Client: The target is a bacterial Smr domain-containing protein: MNKYAQTPQATLDLHQHTQHQARAAVRAFLSESEHAGYNLVRIIVGRGIHSKEGPVLGDAVRALLRDADYEFRDAKIGEGAEGAIDVKL

The starting binder is this nanobody: QVQLQESGGGLVQPGGSLRLSCAASGFTFSRSVMYWVRQAPEKGLEWVSTIDPDSTEIYYKDSVKGRFTVSRDNAKNTLYLQMNSLKPEDAAQYYCARLIVGPTATYYRGQGTQVTVSS

Folding the sequences together gives this model.
Amino acid sequence: MNKYAQTPQATLDLHQHTQHQARAAVRAFLSESEHAGYNLVRIIVGRGIHSKEGPVLGDAVRALLRDADYEFRDAKIGEGAEGAIDVKL
Amino acid sequence: QVQLQESGGGLVQPGGSLRLSCAASGFTFSRSVMYWVRQAPEKGLEWVSTIDPDSTEIYYKDSVKGRFTVSRDNAKNTLYLQMNSLKPEDAAQYYCARLIVGPTATYYRGQGTQVTVSS
Repeated sequence: MNKYAQTPQATLDLHQHTQHQARAAVRAFLSESEHAGYNLVRIIVGRGIHSKEGPVLGDAVRALLRDADYEFRDAKIGEGAEGAIDVKL
Repeated sequence: QVQLQESGGGLVQPGGSLRLSCAASGFTFSRSVMYWVRQAPEKGLEWVSTIDPDSTEIYYKDSVKGRFTVSRDNAKNTLYLQMNSLKPEDAAQYYCARLIVGPTATYYRGQGTQVTVSS
């Protein structure tokens, strides 16, 4: 269990992003983070507030990460109020 | 060191056109995702358009689709926004921007260029 072996070196917060904006932001964030030489980064996606309007933003980000073959895991921040995804680079 | 300089704003009538430019220096423009954002008085910063380094992924805010066209010239380190069929709602300070990564990722933007649309 290496959950504290490394803290994320950069964090992107996707609050207030539409799905299209989030996809663009995540691509930029991962590209710039790889260029910076980072190994672990975090994307904050929020939780469950869009159930009536289709998939939540977290599902869209996970699909993007799977399609691009990134290694990632779910994380929670604070008292579990905010969903996040940690991405290994 | 990193610099983004917007230009091309002005006063136009509704239905008019403007072409904005953004001169970039101090970073590898050709590898960067670039954004256009705008801010109207008493409003927050609003995303307008995104273009990836090779111009294969381009996105627009719904209200500007079909009227605005983003493009880039990587040889000149310049980003463009062609704005057609301008509406009063488009009046704003327009900025080009890039994402800067760090402990908290933030958008870096230039000083902007003013677009005013009035009858």

How does it sit?

Consultant: All structures and binding changes here are computed, and none is confirmed by measurement. Numbering is sequential along each chain, not by an antibody scheme. In CDR3, Pro103 and Ala105 form backbone-to-backbone hydrogen bonds with target Thr11, on a strand. Binder Leu99, Val101 and Ala105 gather around target Phe29, on a helix. Along that helix, binder Trp47 meets Gln21 and binder Val33 meets Ala28, while binder Glu57 and Arg98 form salt bridges with Arg27 and Glu32, respectively.

Client: Binder Tyr35 grazes the target helix, and Gly102 and Thr104 brush target Thr11. What does Y35L/G102F/T104Q do to the interaction?

Consultant: It is predicted to loosen it greatly, leaving no reliable pose. A phenyl ring replacing flexible glycine may crowd the loop, but no mutation is isolated.

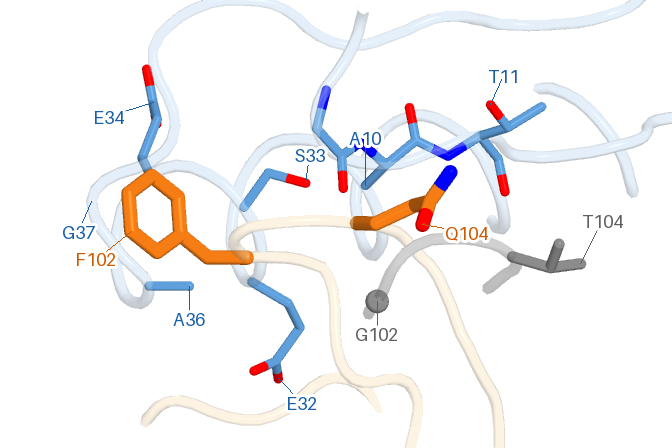
G102F and T104Q laid onto the earlier pose near target Gln9, Ala10 and Thr11, with old side chains gray, new ones orange and target residues blue. Here and below, any dashes link polar atoms that lie close in one sampled model; a bond that most other predictions lack is treated as absent in the text.

Client: Binder Val33 touches target Ala28, and Leu99 touches target Leu12, Ala28 and Phe29. Does V33F/L99M leave binding intact?

Consultant: Yes, and predicted binding improves, so this becomes the template, the design we build on. Phe33 spans target Arg27, Ala28 and Ser31, while Met99 covers target Ala25, Ala28 and Phe29. Binder Tyr35, Trp47 and Tyr59 also gain helix contacts. The small target alanines probably leave room for a broad ring.

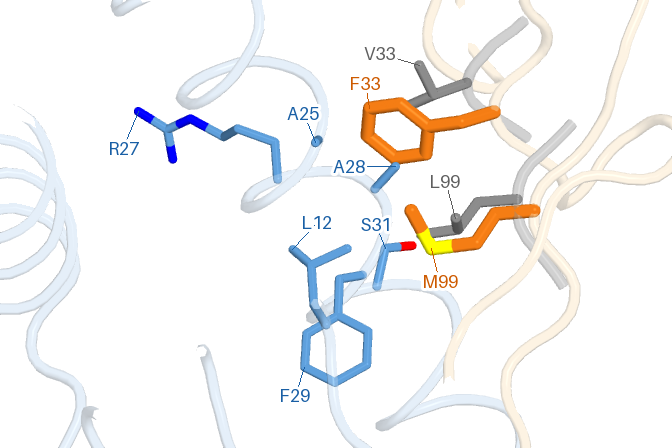
V33F and L99M beside target Ala25, Arg27, Ala28, Phe29 and Ser31.

Client: Binder Arg31 skims target Glu32 and His35. Val101 rests against target Phe29, Glu32 and Tyr38, its backbone hydrogen-bonding to that tyrosine. Does R31H/V101K improve binding?

Consultant: No, predicted binding is far worse, with no dependable placement. Lysine's charge may be costly to bury among aromatic rings, though His31 could contribute.

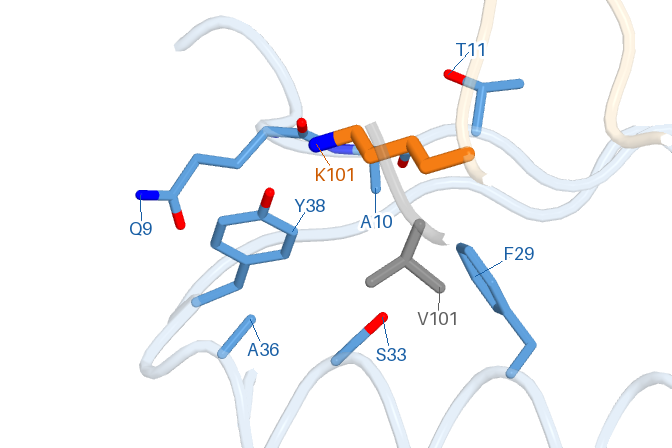
V101K laid onto the earlier pose near target Ala10, Phe29 and Tyr38.

Client: Binder Met34 has no steady contact, Gly102 lightly touches target Gln9 through Thr11 and Tyr38, and Thr104 brushes target Thr11. What does M34L/G102A/T104S do to the interaction?

Consultant: It tightens the modelled interaction and becomes the template. Ala102 settles against target Tyr38, while binder Val101 gains target Ala10 but loses its backbone hydrogen bond. Leu34 and Ser104 add no contacts. Alanine's methyl may fill a small gap and steady the loop, though the credit could be shared.

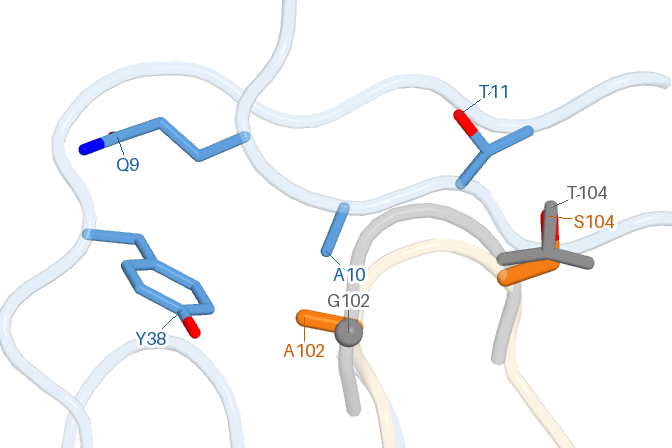
G102A and T104S beside target Gln9, Ala10, Thr11 and Tyr38.

Client: Binder Tyr35 lies on target Ala28, and Val101 on target Ala10, Phe29, Glu32 and Tyr38. Does Y35F/V101T leave binding intact?

Consultant: Yes, and it improves predicted binding, so both mutations join the template. Phe35 keeps target Ala28, while Thr101 keeps only target Phe29 and Glu32. The contacts don't explain the gain; shedding a hydroxyl beside a nonpolar patch might help.

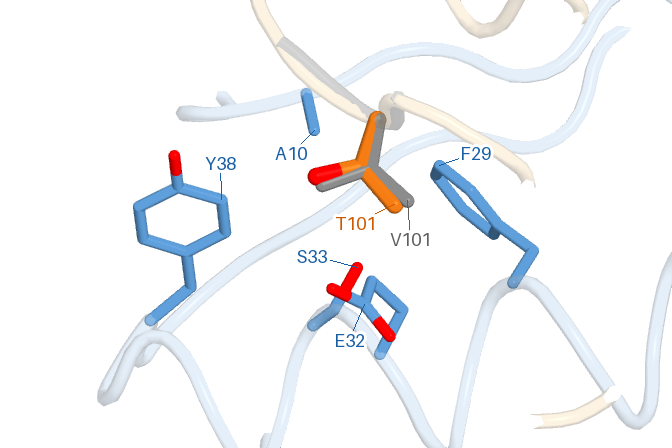
V101T among target Ala10, Phe29, Glu32 and Tyr38.

Client: Binder Arg31 now meets target His35, while Phe33 and Met99 flank target Ala28. Does R31H/F33D/M99N improve binding?

Consultant: No, it makes predicted binding much worse, and no convincing pose emerges. Short, polar side chains probably cover the helix's nonpolar face poorly and are costly to strip of water.

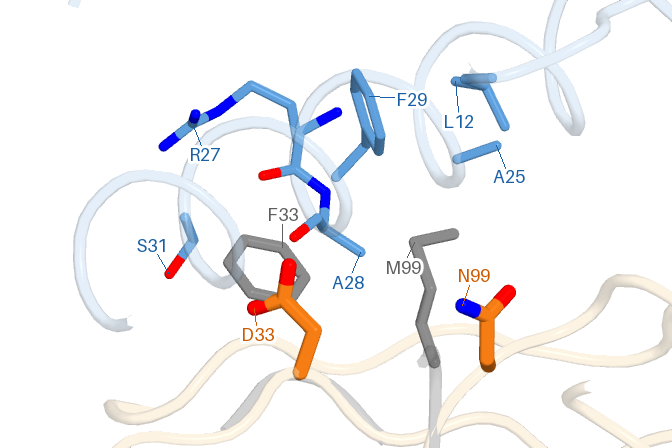
F33D and M99N laid onto the earlier pose near target Ala25, Arg27, Ala28 and Phe29.

Client: Binder Met99, Thr101 and Ala105 all touch target Phe29, and Ala105 also meets target Leu12. What does M99W/T101M/A105S do to the interaction?

Consultant: It loosens it sharply in the prediction. Trp99 reaches target Leu12 but loses Phe29, and Met101 adds target Tyr38. Ser105 gains a hydrogen bond to the target Thr11 backbone but loses Leu12. Added bulk and polarity may disturb the close fit here.

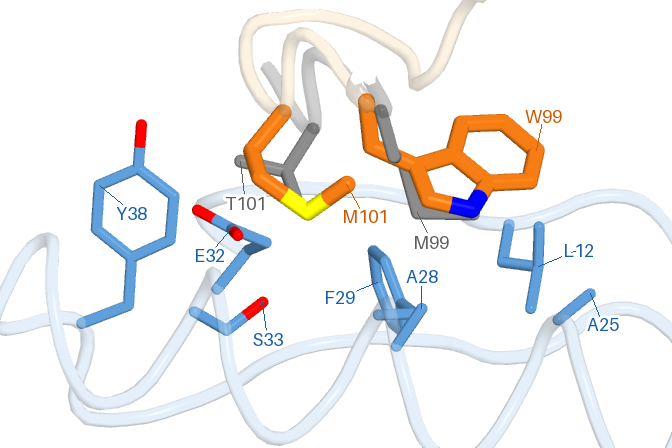
M99W and T101M around target Leu12, Ala28, Phe29 and Tyr38.

Client: Binder Ser32 grazes target Glu32, Phe33 covers target Arg27, Ala28 and Ser31, and Tyr59 covers target Arg23 and Ala24. Does S32Q/F33Y/Y59I leave binding intact?

Consultant: No, it impairs predicted binding. Yet Gln32 hydrogen-bonds to target Glu32, Tyr33 keeps the ring's contacts, Ile59 adds target His20, and binder Glu57 gains a salt bridge with target Arg23. These contacts don't account for the loss, though new polar bonds need not repay the cost of displacing water.

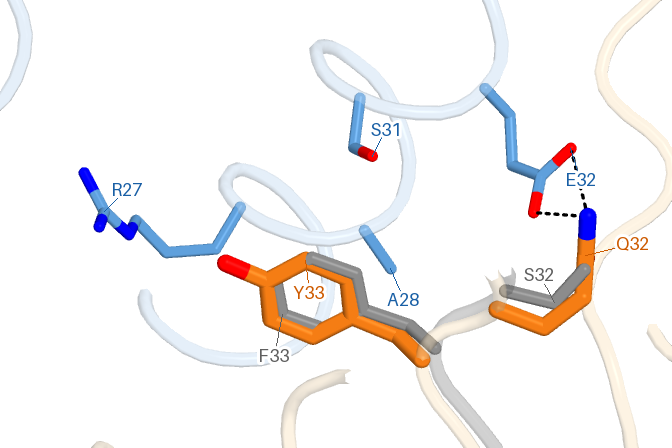
S32Q and F33Y beside target Arg27, Ala28, Ser31 and Glu32.

Client: Binder Arg98 pairs with target Glu32, and Ala102 touches target Tyr38. Does R98Y/A102Q improve binding?

Consultant: No, computed binding is far worse. Tyr98 has no steady partner, while Gln102 contacts target Ala10 and Phe29 and hydrogen-bonds to target Ser33. The nanobody shifts: its Asp52 pairs with target Arg27, but its Phe35, Trp47 and Thr50 each give up a helix contact. Losing the Arg98 salt bridge may remove an anchor, or glutamine may push the loop aside.

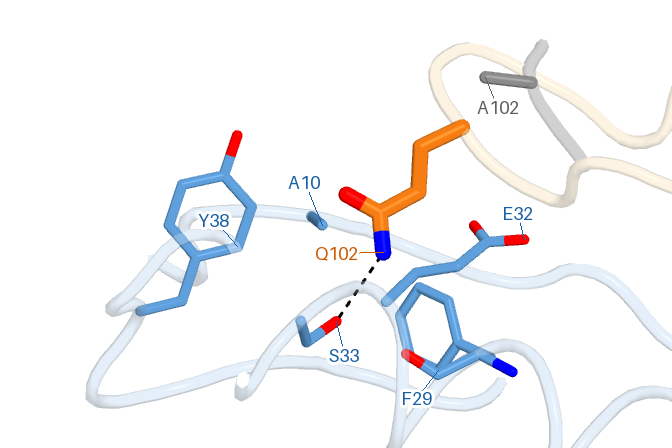
A102Q near target Ala10, Phe29, Ser33 and Tyr38, with the old binder laid onto the new pose.

Client: Binder Glu57 forms a salt bridge with target Arg27, and Met99 lies across target Ala25, Ala28 and Phe29. What does E57Q/M99F do to the interaction?

Consultant: It is expected to loosen it severely, with no trustworthy pose. Glutamine lacks the pairing charge, and a rigid ring may not fit where methionine bends. Either could be responsible.

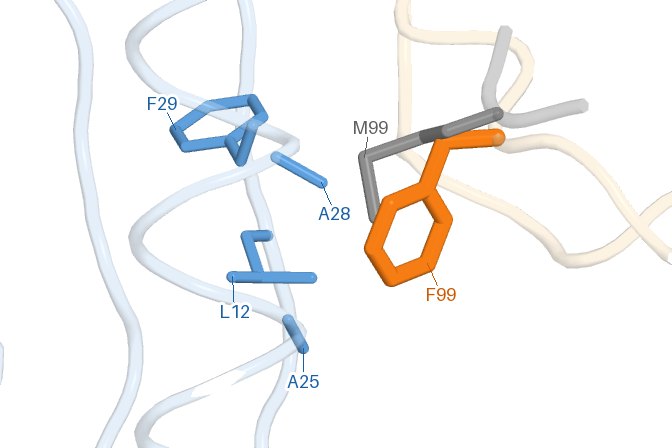
M99F laid onto the earlier pose near target Leu12, Ala25, Ala28 and Phe29.

Client: Binder Phe33 spans target Arg27, Ala28 and Ser31, sharing that alanine with binder Met99. Does F33A/M99L leave binding intact?

Consultant: No, it badly impairs predicted binding. Ala33 reaches only target Ala28, whereas Leu99 keeps methionine's partners. Target Ala24 trades binder Tyr59 for Phe35, and binder Tyr107 gains a hydrogen bond to target His17. The missing ring is the likelier cause.

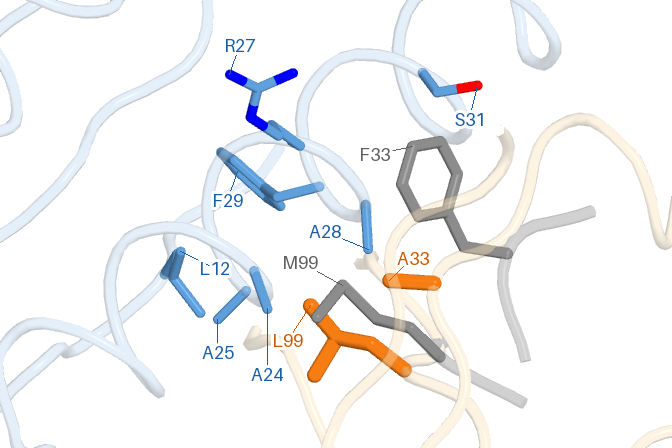
F33A and M99L beside target Ala25, Arg27, Ala28, Phe29 and Ser31.

Client: Binder Tyr59 rests on target Arg23 and Ala24, and Ser104 hardly reaches target Thr11. Does Y59F/S104F improve binding?

Consultant: No, it is predicted to be roughly neutral, so the template stays. Phe59 keeps the same partners, suggesting the hydroxyl is dispensable. Phe104 lies against target Thr11 without evident benefit.

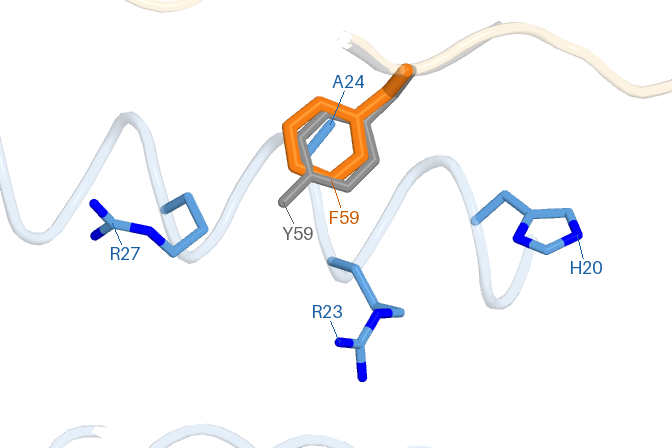
Y59F near target His20, Arg23, Ala24 and Arg27.

Client: Binder Tyr59 has those same contacts, and Ala105 nestles against target Leu12 and Phe29. What does Y59W/A105Y do to the interaction?

Consultant: It loosens the modelled interaction. Trp59 exchanges target Arg23 for Arg27. Tyr105 keeps alanine's contacts and hydrogen-bonds to target Ser33, but binder Ala102 loses target Tyr38. The larger residue may displace part of CDR3.

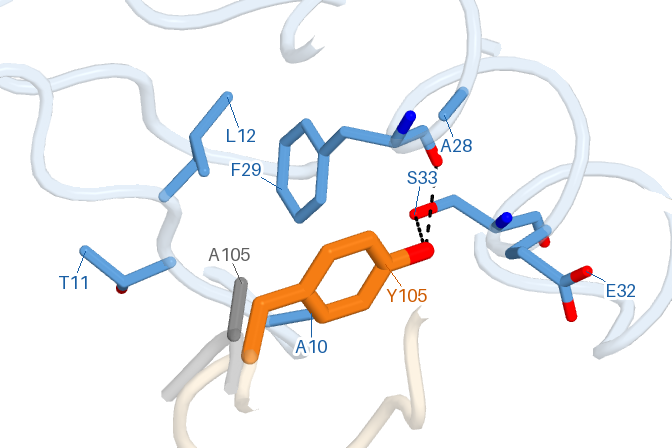
A105Y beside target Thr11, Leu12, Phe29 and Ser33.

Client: Binder Arg31 touches target His35, and Ala102 touches target Tyr38. Does R31Y/A102W leave binding intact?

Consultant: No, predicted binding weakens. Both new rings keep the old partners, so the contacts offer no explanation. Position 102 may simply suit a small residue.

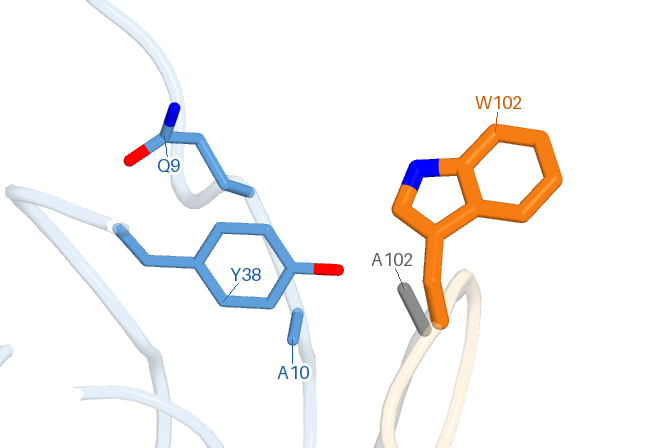
A102W beside target Gln9, Ala10 and Tyr38.

Client: Binder Pro103 and Ala105 make the backbone hydrogen bonds with target Thr11. Does P103T/A105H improve binding?

Consultant: No, predicted binding is far worse, and the pose is uncertain. Backbone pairing depends on loop shape, which losing proline's rigidity or enlarging the alanine could upset.

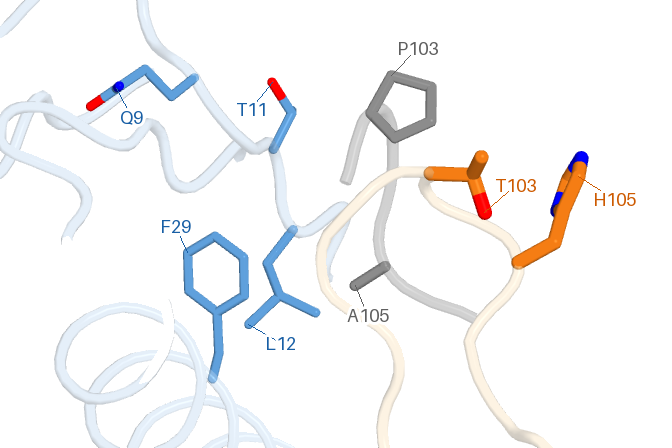
P103T and A105H laid onto the earlier pose near target Thr11, Leu12 and Phe29.

Client: Binder Asp54 has no lasting contact, Met99 touches target Ala25, Ala28 and Phe29, and Thr101 touches target Phe29 and Glu32. What does D54K/M99L/T101V do to the interaction?

Consultant: Nothing notable; the predicted interaction holds, and the template stays. Lys54 finds no steady partner, Leu99 drops target Ala25, and Val101 adds target Ala10 and Tyr38. Tolerating these two reversions suggests, without proving it, that Phe33 and Phe35 drove the earlier gains in their steps.

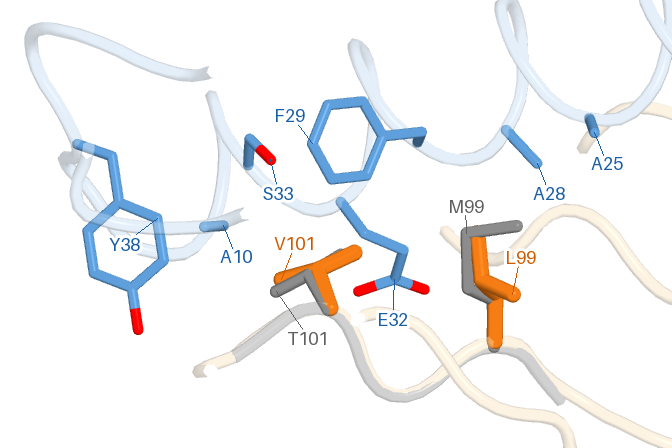
M99L and T101V among target Ala10, Ala25, Phe29, Glu32 and Tyr38.

Client: Which design comes out best overall?

Consultant: The one carrying V33F/M34L/Y35F/L99M/V101T/G102A/T104S. It has a confidently modelled interface and is predicted to bind far better than the start: QVQLQESGGGLVQPGGSLRLSCAASGFTFSRSFLFWVRQAPEKGLEWVSTIDPDSTEIYYKDSVKGRFTVSRDNAKNTLYLQMNSLKPEDAAQYYCARMITAPSATYYRGQGTQVTVSS

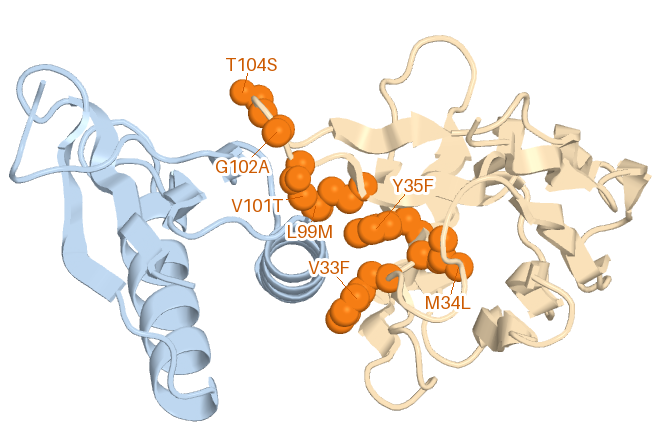
The whole final complex, with the target pale blue, the binder pale orange and side chains that differ from the start as orange spheres.

Client: What does this target want from a binder?

Consultant: The predictions favor nonpolar cover over the helix face around target Ala24, Ala25, Ala28 and Phe29. On the binder, that means phenylalanine at 33 and 35, methionine or leucine at 99, and tyrosine or phenylalanine at 59, supported by Trp47. They favor keeping binder Glu57 and Arg98 opposite target Arg27 and Glu32. CDR3 fares best with compact residues: threonine or valine at 101, alanine at 102, and Pro103 and Ala105 pairing with the target Thr11 backbone. Binder position 104 appears more tolerant.

Because mutations came in groups, each preference is an inference. The predictions argue against shrinking or charging binder position 33, putting lysine at 101, removing either salt bridge, or placing bulky rings at 99, 102 or 105, even when new contacts appear.